Scientist: What is the target, and where is the site?

Colleague: It is the copper chaperone PCu(A)C from Ahrensia marina, possibly just one domain. The site is a patch of strands and adjoining loops, mixing acidic, polar and hydrophobic side chains. All structures and outcomes here are predicted, and none rests on a binding measurement.

Scientist: The target sequence is: MSVAEDMIQSGRVQVQSSWARASVGTMRPTAAYMTLQNTGDQPIVVSAIESEISGKISMHQTVVNAEGISTMRPLKSIDLAPGEKFEFAPGNHHIMIMELKKALVKDKKFSLKLVFEDKSEKIVEVPVLGMGARSLGEK

The starting binder, a nanobody, is: QVQLQESGGGLVQPGGSLRLSCAASGSISSAFAVGWYRQAPGKQREPVAISFSDGSPWYAEPVKGRFTISRDNAQNKVYLQMNSLKPEDTAVYYCWLRESIPYEDSWGQGTQVTVSS

Numbering runs sequentially along each chain, without an antibody scheme. As a first step, does Ser100Thr in the binder's CDR3 gain or lose affinity?

Colleague: It is predicted to lose affinity. Neither the start nor this variant settles reliably on the target, so contacts cannot explain why. The start remains the current lead.

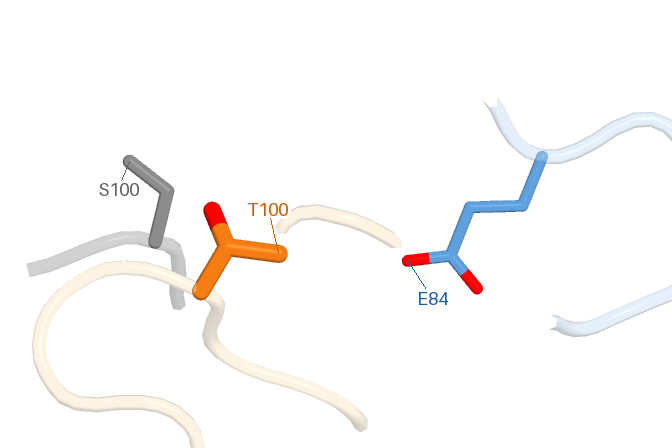
Ser100Thr near target Glu84, with the old side chain gray, the new one orange and target residues blue. Here and below, any dashes link polar atoms that lie close in one sampled model; the text follows the consensus of the predictions, so the two can differ.

Scientist: Would Phe32Arg, in CDR1, tighten or loosen the grip?

Colleague: Tighten it greatly, by prediction, and it becomes the current lead. A defined pose emerges, in which Arg32 forms a salt bridge with target Glu84, hydrogen-bonds to the Lys85 backbone and rests against Phe86. A long, positive side chain plausibly suits this acidic spot better than a nonpolar ring.

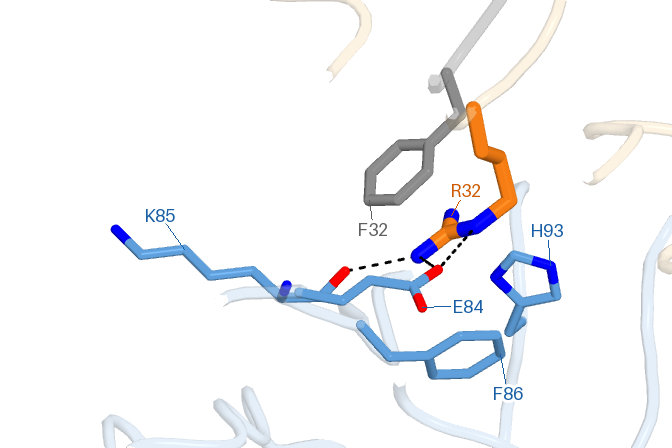
Phe32Arg with target Glu84, Lys85, Phe86 and His93.

Scientist: Does Asp105Asn, in CDR3, make a stronger or weaker binder?

Colleague: A stronger one in the model, so it is carried forward. Asp105 sits close to the like charge of target Asp79, whereas neutral Asn105 hydrogen-bonds to it. Relief from repulsion probably helps. Binder Tyr103 also comes to lie against target Ile78.

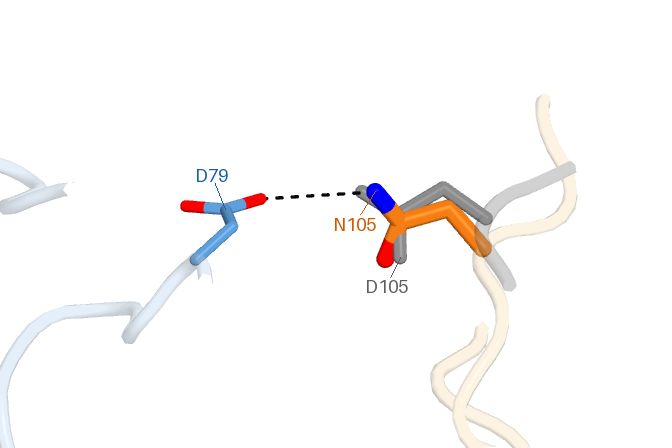
Asp105Asn with target Asp79.

Scientist: Does Pro57Thr/Ser100Arg/Asn105Asp undermine the current lead?

Colleague: No, its predicted binding keeps pace, though the lead stays. Position 57 in CDR2 makes no lasting contact either way, and Arg100 only grazes target Gln61. Asp105 gives up the bond to Asp79, and binder Pro47, Arg98 and Tyr103 lose contacts too. Those losses leave the tie unexplained; another swap may compensate.

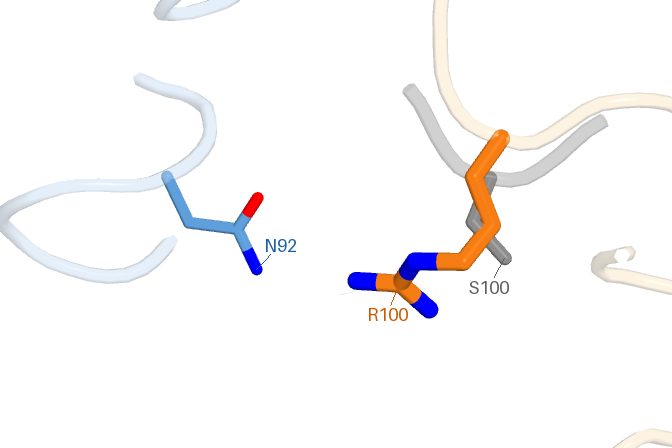
Ser100Arg with target Asn92.

Scientist: Does Phe52Gln, in CDR2, gain or lose affinity?

Colleague: It loses a great deal of predicted affinity. The Phe52 ring lies across target Gly83 and Glu84, while glutamine keeps only Gly83. Glycine leaves the backbone exposed, which likely favors a flat partner. A new contact between binder Tyr103 and target Leu75 does not make up the loss.

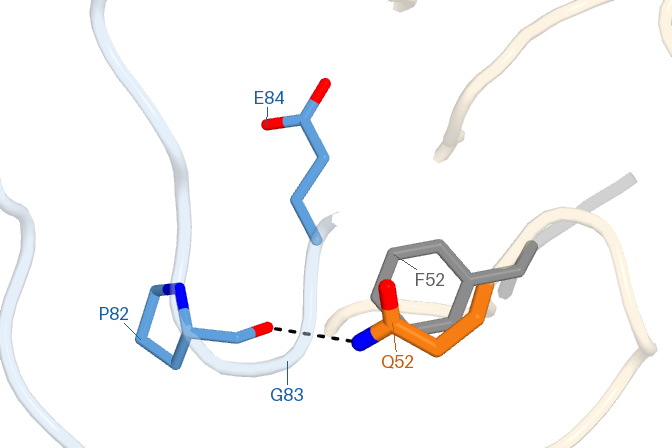
Phe52Gln with target Pro82, Gly83 and Glu84.

Scientist: Would Phe52His tighten or loosen the grip?

Colleague: Neither, the prediction suggests, so Phe52 stays. Histidine covers both Gly83 and Glu84 and adds a hydrogen bond to the target's Pro82 backbone, while binder Trp58 gains one to Asp41. The flat ring seems to be what counts, as the extra bonds bring no clear benefit.

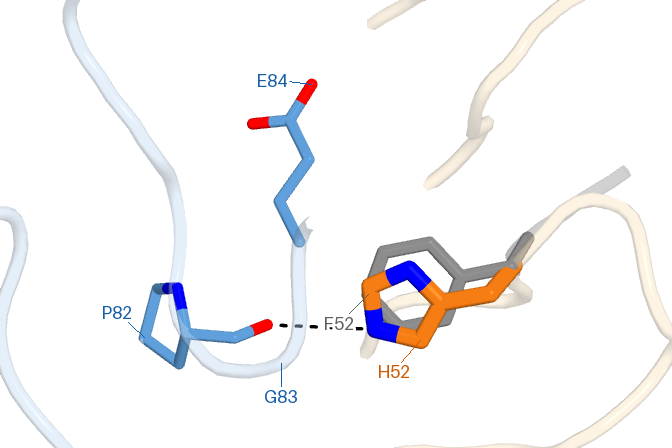
Phe52His with target Pro82, Gly83 and Glu84.

Scientist: Is Arg98Pro, in CDR3, a stronger or weaker binder?

Colleague: Far weaker, as modelled. Arg98 forms salt bridges with target Asp79 and Glu84 and hydrogen-bonds to the Asp79 backbone. Proline can do none of this and may distort the loop. The pose shifts, and binder Tyr103 loses its hold on Gln61, Ile78 and Asp79. Fresh contacts from binder Arg32, Ile50 and Phe52 do not rescue it.

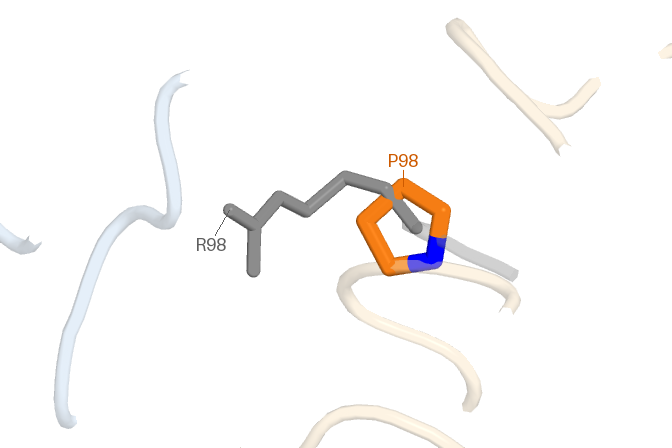
Arg98Pro, with the old binder laid onto the new pose and no target residue close enough to draw.

Scientist: Does Arg32Glu/Phe52Trp/Ile101Met undermine the current lead?

Colleague: Yes, severely, according to the prediction. Glu32 loses the bond to the target's Lys85 backbone and brings a negative charge near Glu84. Trp52 keeps Glu84 but loses Gly83, and Met101 in CDR3, like isoleucine, only skims the strand around Thr62. Charge reversal is a plausible culprit, but the swaps cannot be separated.

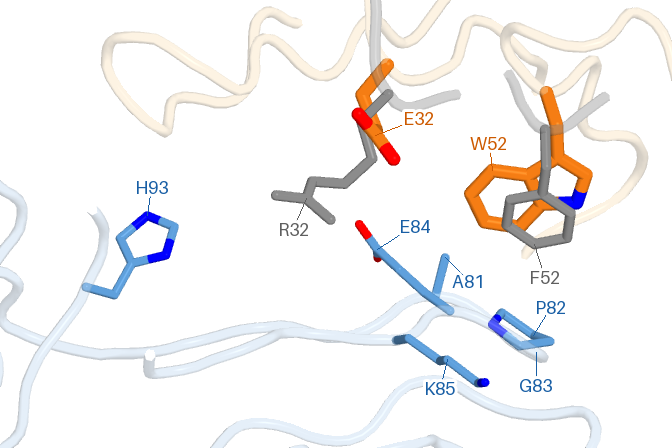
Phe52Trp and Arg32Glu with target Ala81 through Lys85 and His93.

Scientist: Does Phe52Leu gain or lose affinity?

Colleague: It is expected to lose affinity, though less than glutamine does. Leucine also touches target Gly83 while losing Glu84. Being hydrophobic is apparently not enough without a ring to span both.

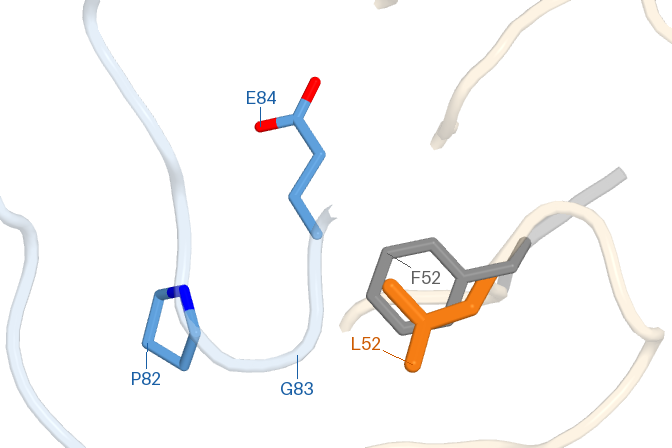
Phe52Leu with target Pro82, Gly83 and Glu84.

Scientist: Would Ser100Thr, now on the current lead, tighten or loosen the grip?

Colleague: Neither, by prediction, and Ser100 stays. Neither side chain holds a steady contact with the target, so the added methyl group appears to have little to act on.

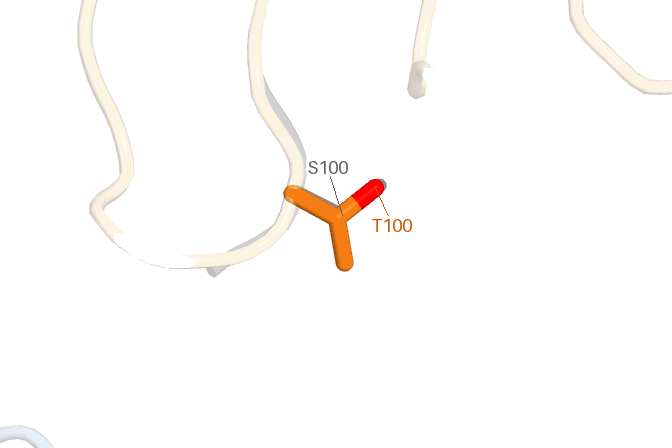
Ser100Thr, with no target residue close enough to draw.

Scientist: Is Ile50Phe/Phe52Gln/Pro102Asn stronger or weaker?

Colleague: Much weaker in the model, with no dependable pose left. In the lead, Ile50 in CDR2 brushes target Ala81 and Pro82, and Pro102 in CDR3 brushes Gln61 and Val63. Phe52Gln is already costly alone, so this step says little about the other swaps.

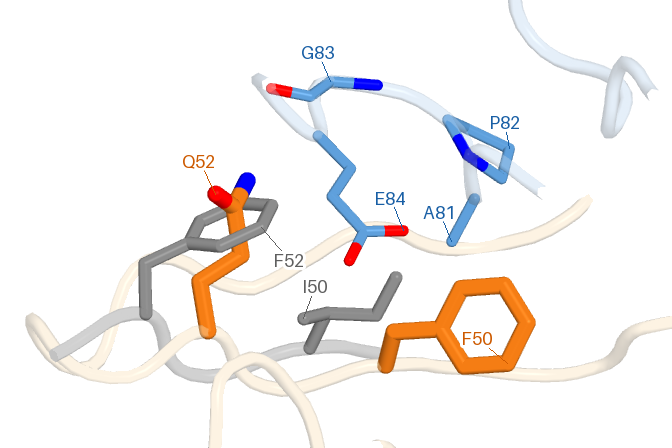
Phe52Gln and Ile50Phe with target Ala81, Pro82, Gly83 and Glu84.

Scientist: Does Ser100Thr/Tyr103Phe/Asn105Gln, all in CDR3, undermine the current lead?

Colleague: No, it is predicted to build on it, and becomes the new lead. Thr100 gains a backbone hydrogen bond to target His93. Phe103 gives up tyrosine's bond to the Asp79 backbone, but keeps its own backbone bond to Gln61 and its seat against hydrophobic Ile78 and Phe86. Gln105 preserves the amide bond to Asp79, and binder Trp96 gains contact with Glu84. Ser100Thr alone makes no clear difference on the previous lead, and the credit here goes to the combination.

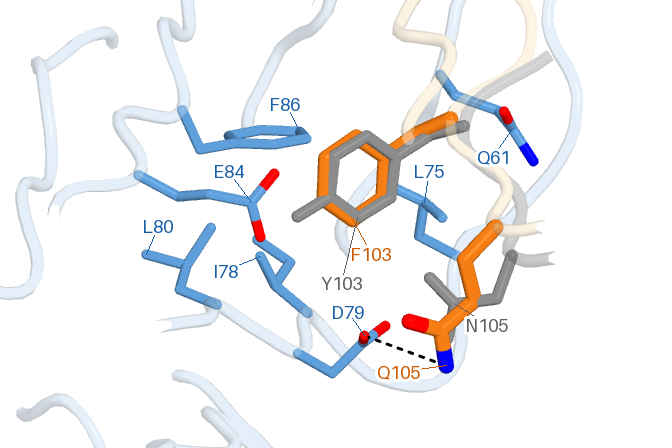
Tyr103Phe and Asn105Gln with target Gln61, Leu75, Ile78, Asp79, Leu80, Glu84 and Phe86.

Scientist: Does Phe52Tyr/Thr100Ile/Phe103Leu gain or lose affinity?

Colleague: It loses heavily in the prediction, and the pose becomes uncertain. The swaps alter the ring over target Gly83 and Glu84, the residue bonded to His93, and the ring against Ile78 and Phe86. Disturbing these together may be too much, but none can be singled out.

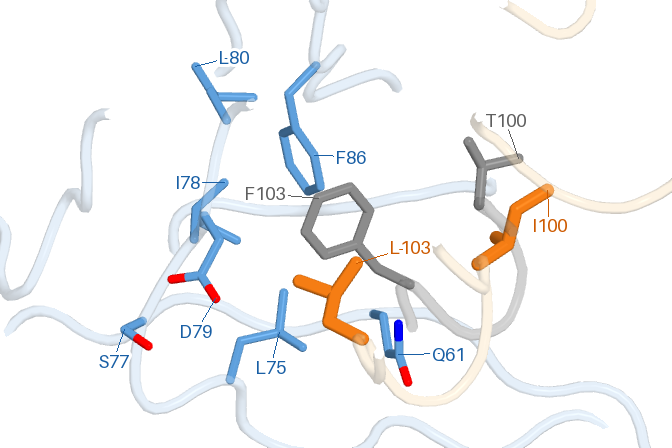
Phe103Leu and Thr100Ile with target Gln61, Leu75, Ser77 through Leu80, and Phe86.

Scientist: Would Trp96Lys, at the base of CDR3, tighten or loosen the grip?

Colleague: Loosen it sharply, as computed. Trp96 presses against target Ala81 and Glu84, whereas lysine finds no lasting partner despite the acids nearby. Binder Pro47 and Arg98 also lose some packing, and new salt bridges from Arg32 to Asp79 and Glu84 fail to compensate. This position seems to need a broad surface more than a charge.

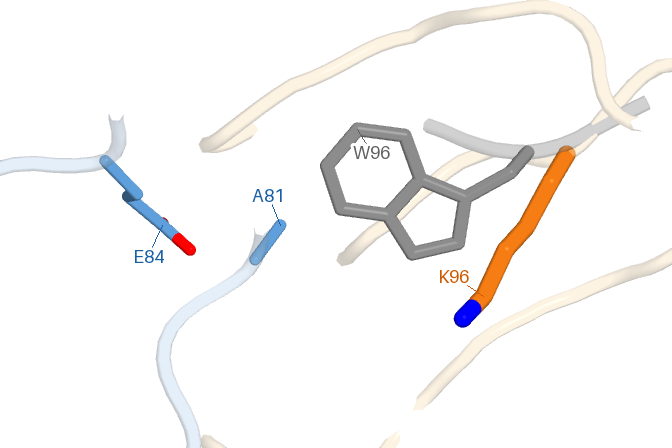
Trp96Lys with target Ala81 and Glu84.

Scientist: Is Phe103Val stronger or weaker?

Colleague: Weaker, by prediction. Valine keeps the backbone bond to target Gln61 and touches Leu75, Phe86 and His93, but loses Ile78. Binder Gln105 lets go of Asp79, and Trp96 of Glu84, although Arg32 regains contacts with Glu84 and Phe86. The larger ring probably fills the hydrophobic patch better and holds its neighbors in place.

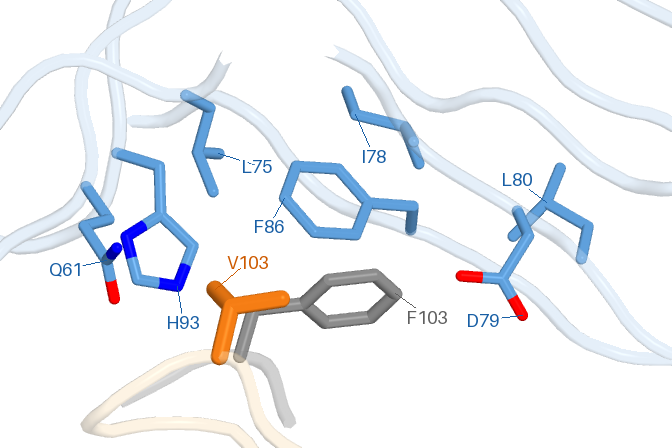
Phe103Val with target Gln61, Leu75, Ile78, Asp79, Leu80, Phe86 and His93.

Scientist: Does Arg98Asn undermine the current lead?

Colleague: Yes, the predicted loss is large. Asparagine hydrogen-bonds to target Glu84, but gives up the salt bridges and all contact with Asp79. Binder Trp96 loses Glu84, while Arg32 gains a salt bridge to it. Together with the proline result, this suggests that arginine's reach and charge are needed to join the acids.

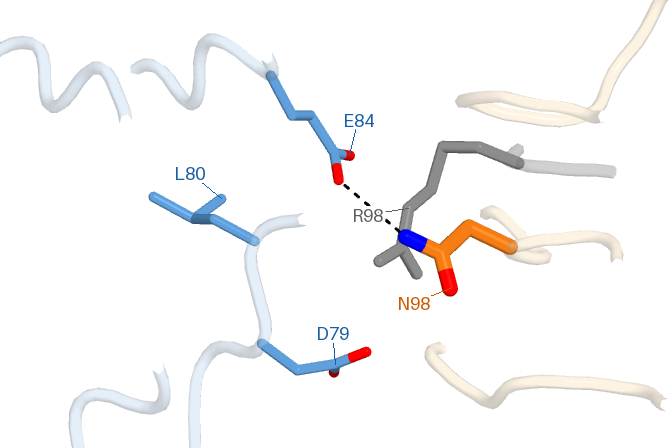
Arg98Asn with target Asp79, Leu80 and Glu84.

Scientist: Which design comes out best overall?

Colleague: The one carrying Phe32Arg/Ser100Thr/Tyr103Phe/Asp105Gln relative to the start. It is predicted to bind far better, with a confidently modelled interface. Its sequence is: QVQLQESGGGLVQPGGSLRLSCAASGSISSARAVGWYRQAPGKQREPVAISFSDGSPWYAEPVKGRFTISRDNAQNKVYLQMNSLKPEDTAVYYCWLRETIPFEQSWGQGTQVTVSS

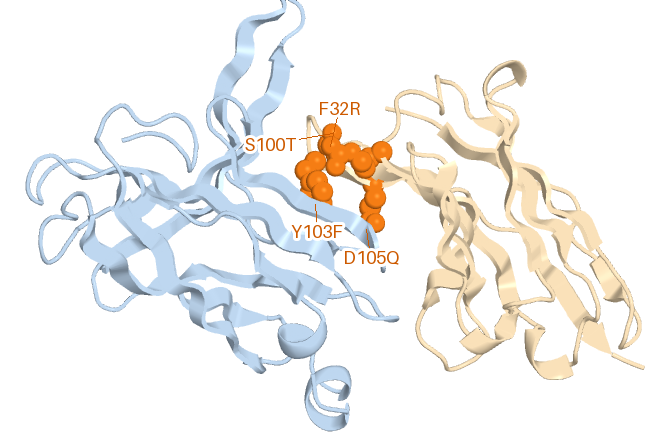
The whole final complex, with the target pale blue, the binder pale orange and side chains that differ from the start as orange spheres.

Scientist: So what does this target want from a binder?

Colleague: The predictions favor an arginine at binder position 98 to join target Asp79 and Glu84, with a neutral amide at 105 also bonding to Asp79. Arginine at 32 brings the big early gain, although its contacts vary and it is not among the final interface's main contacts.

They also favor rings around that charged center: phenylalanine or histidine at 52 over target Gly83 and Glu84, tryptophan at 96 against Ala81 and Glu84, and phenylalanine at 103 against Ile78 and Phe86. Binder Pro47 and Trp58 add support around target Asp41, Pro43 and Pro82, though neither is ever swapped. The backbones of Thr100 and Phe103 bond to His93 and Gln61.

The predictions argue against replacing Arg98 or trading those rings for smaller or flexible side chains and, less firmly, against placing acids near the target's own. Extra hydrogen bonds or salt bridges elsewhere do not make up for losing these central contacts.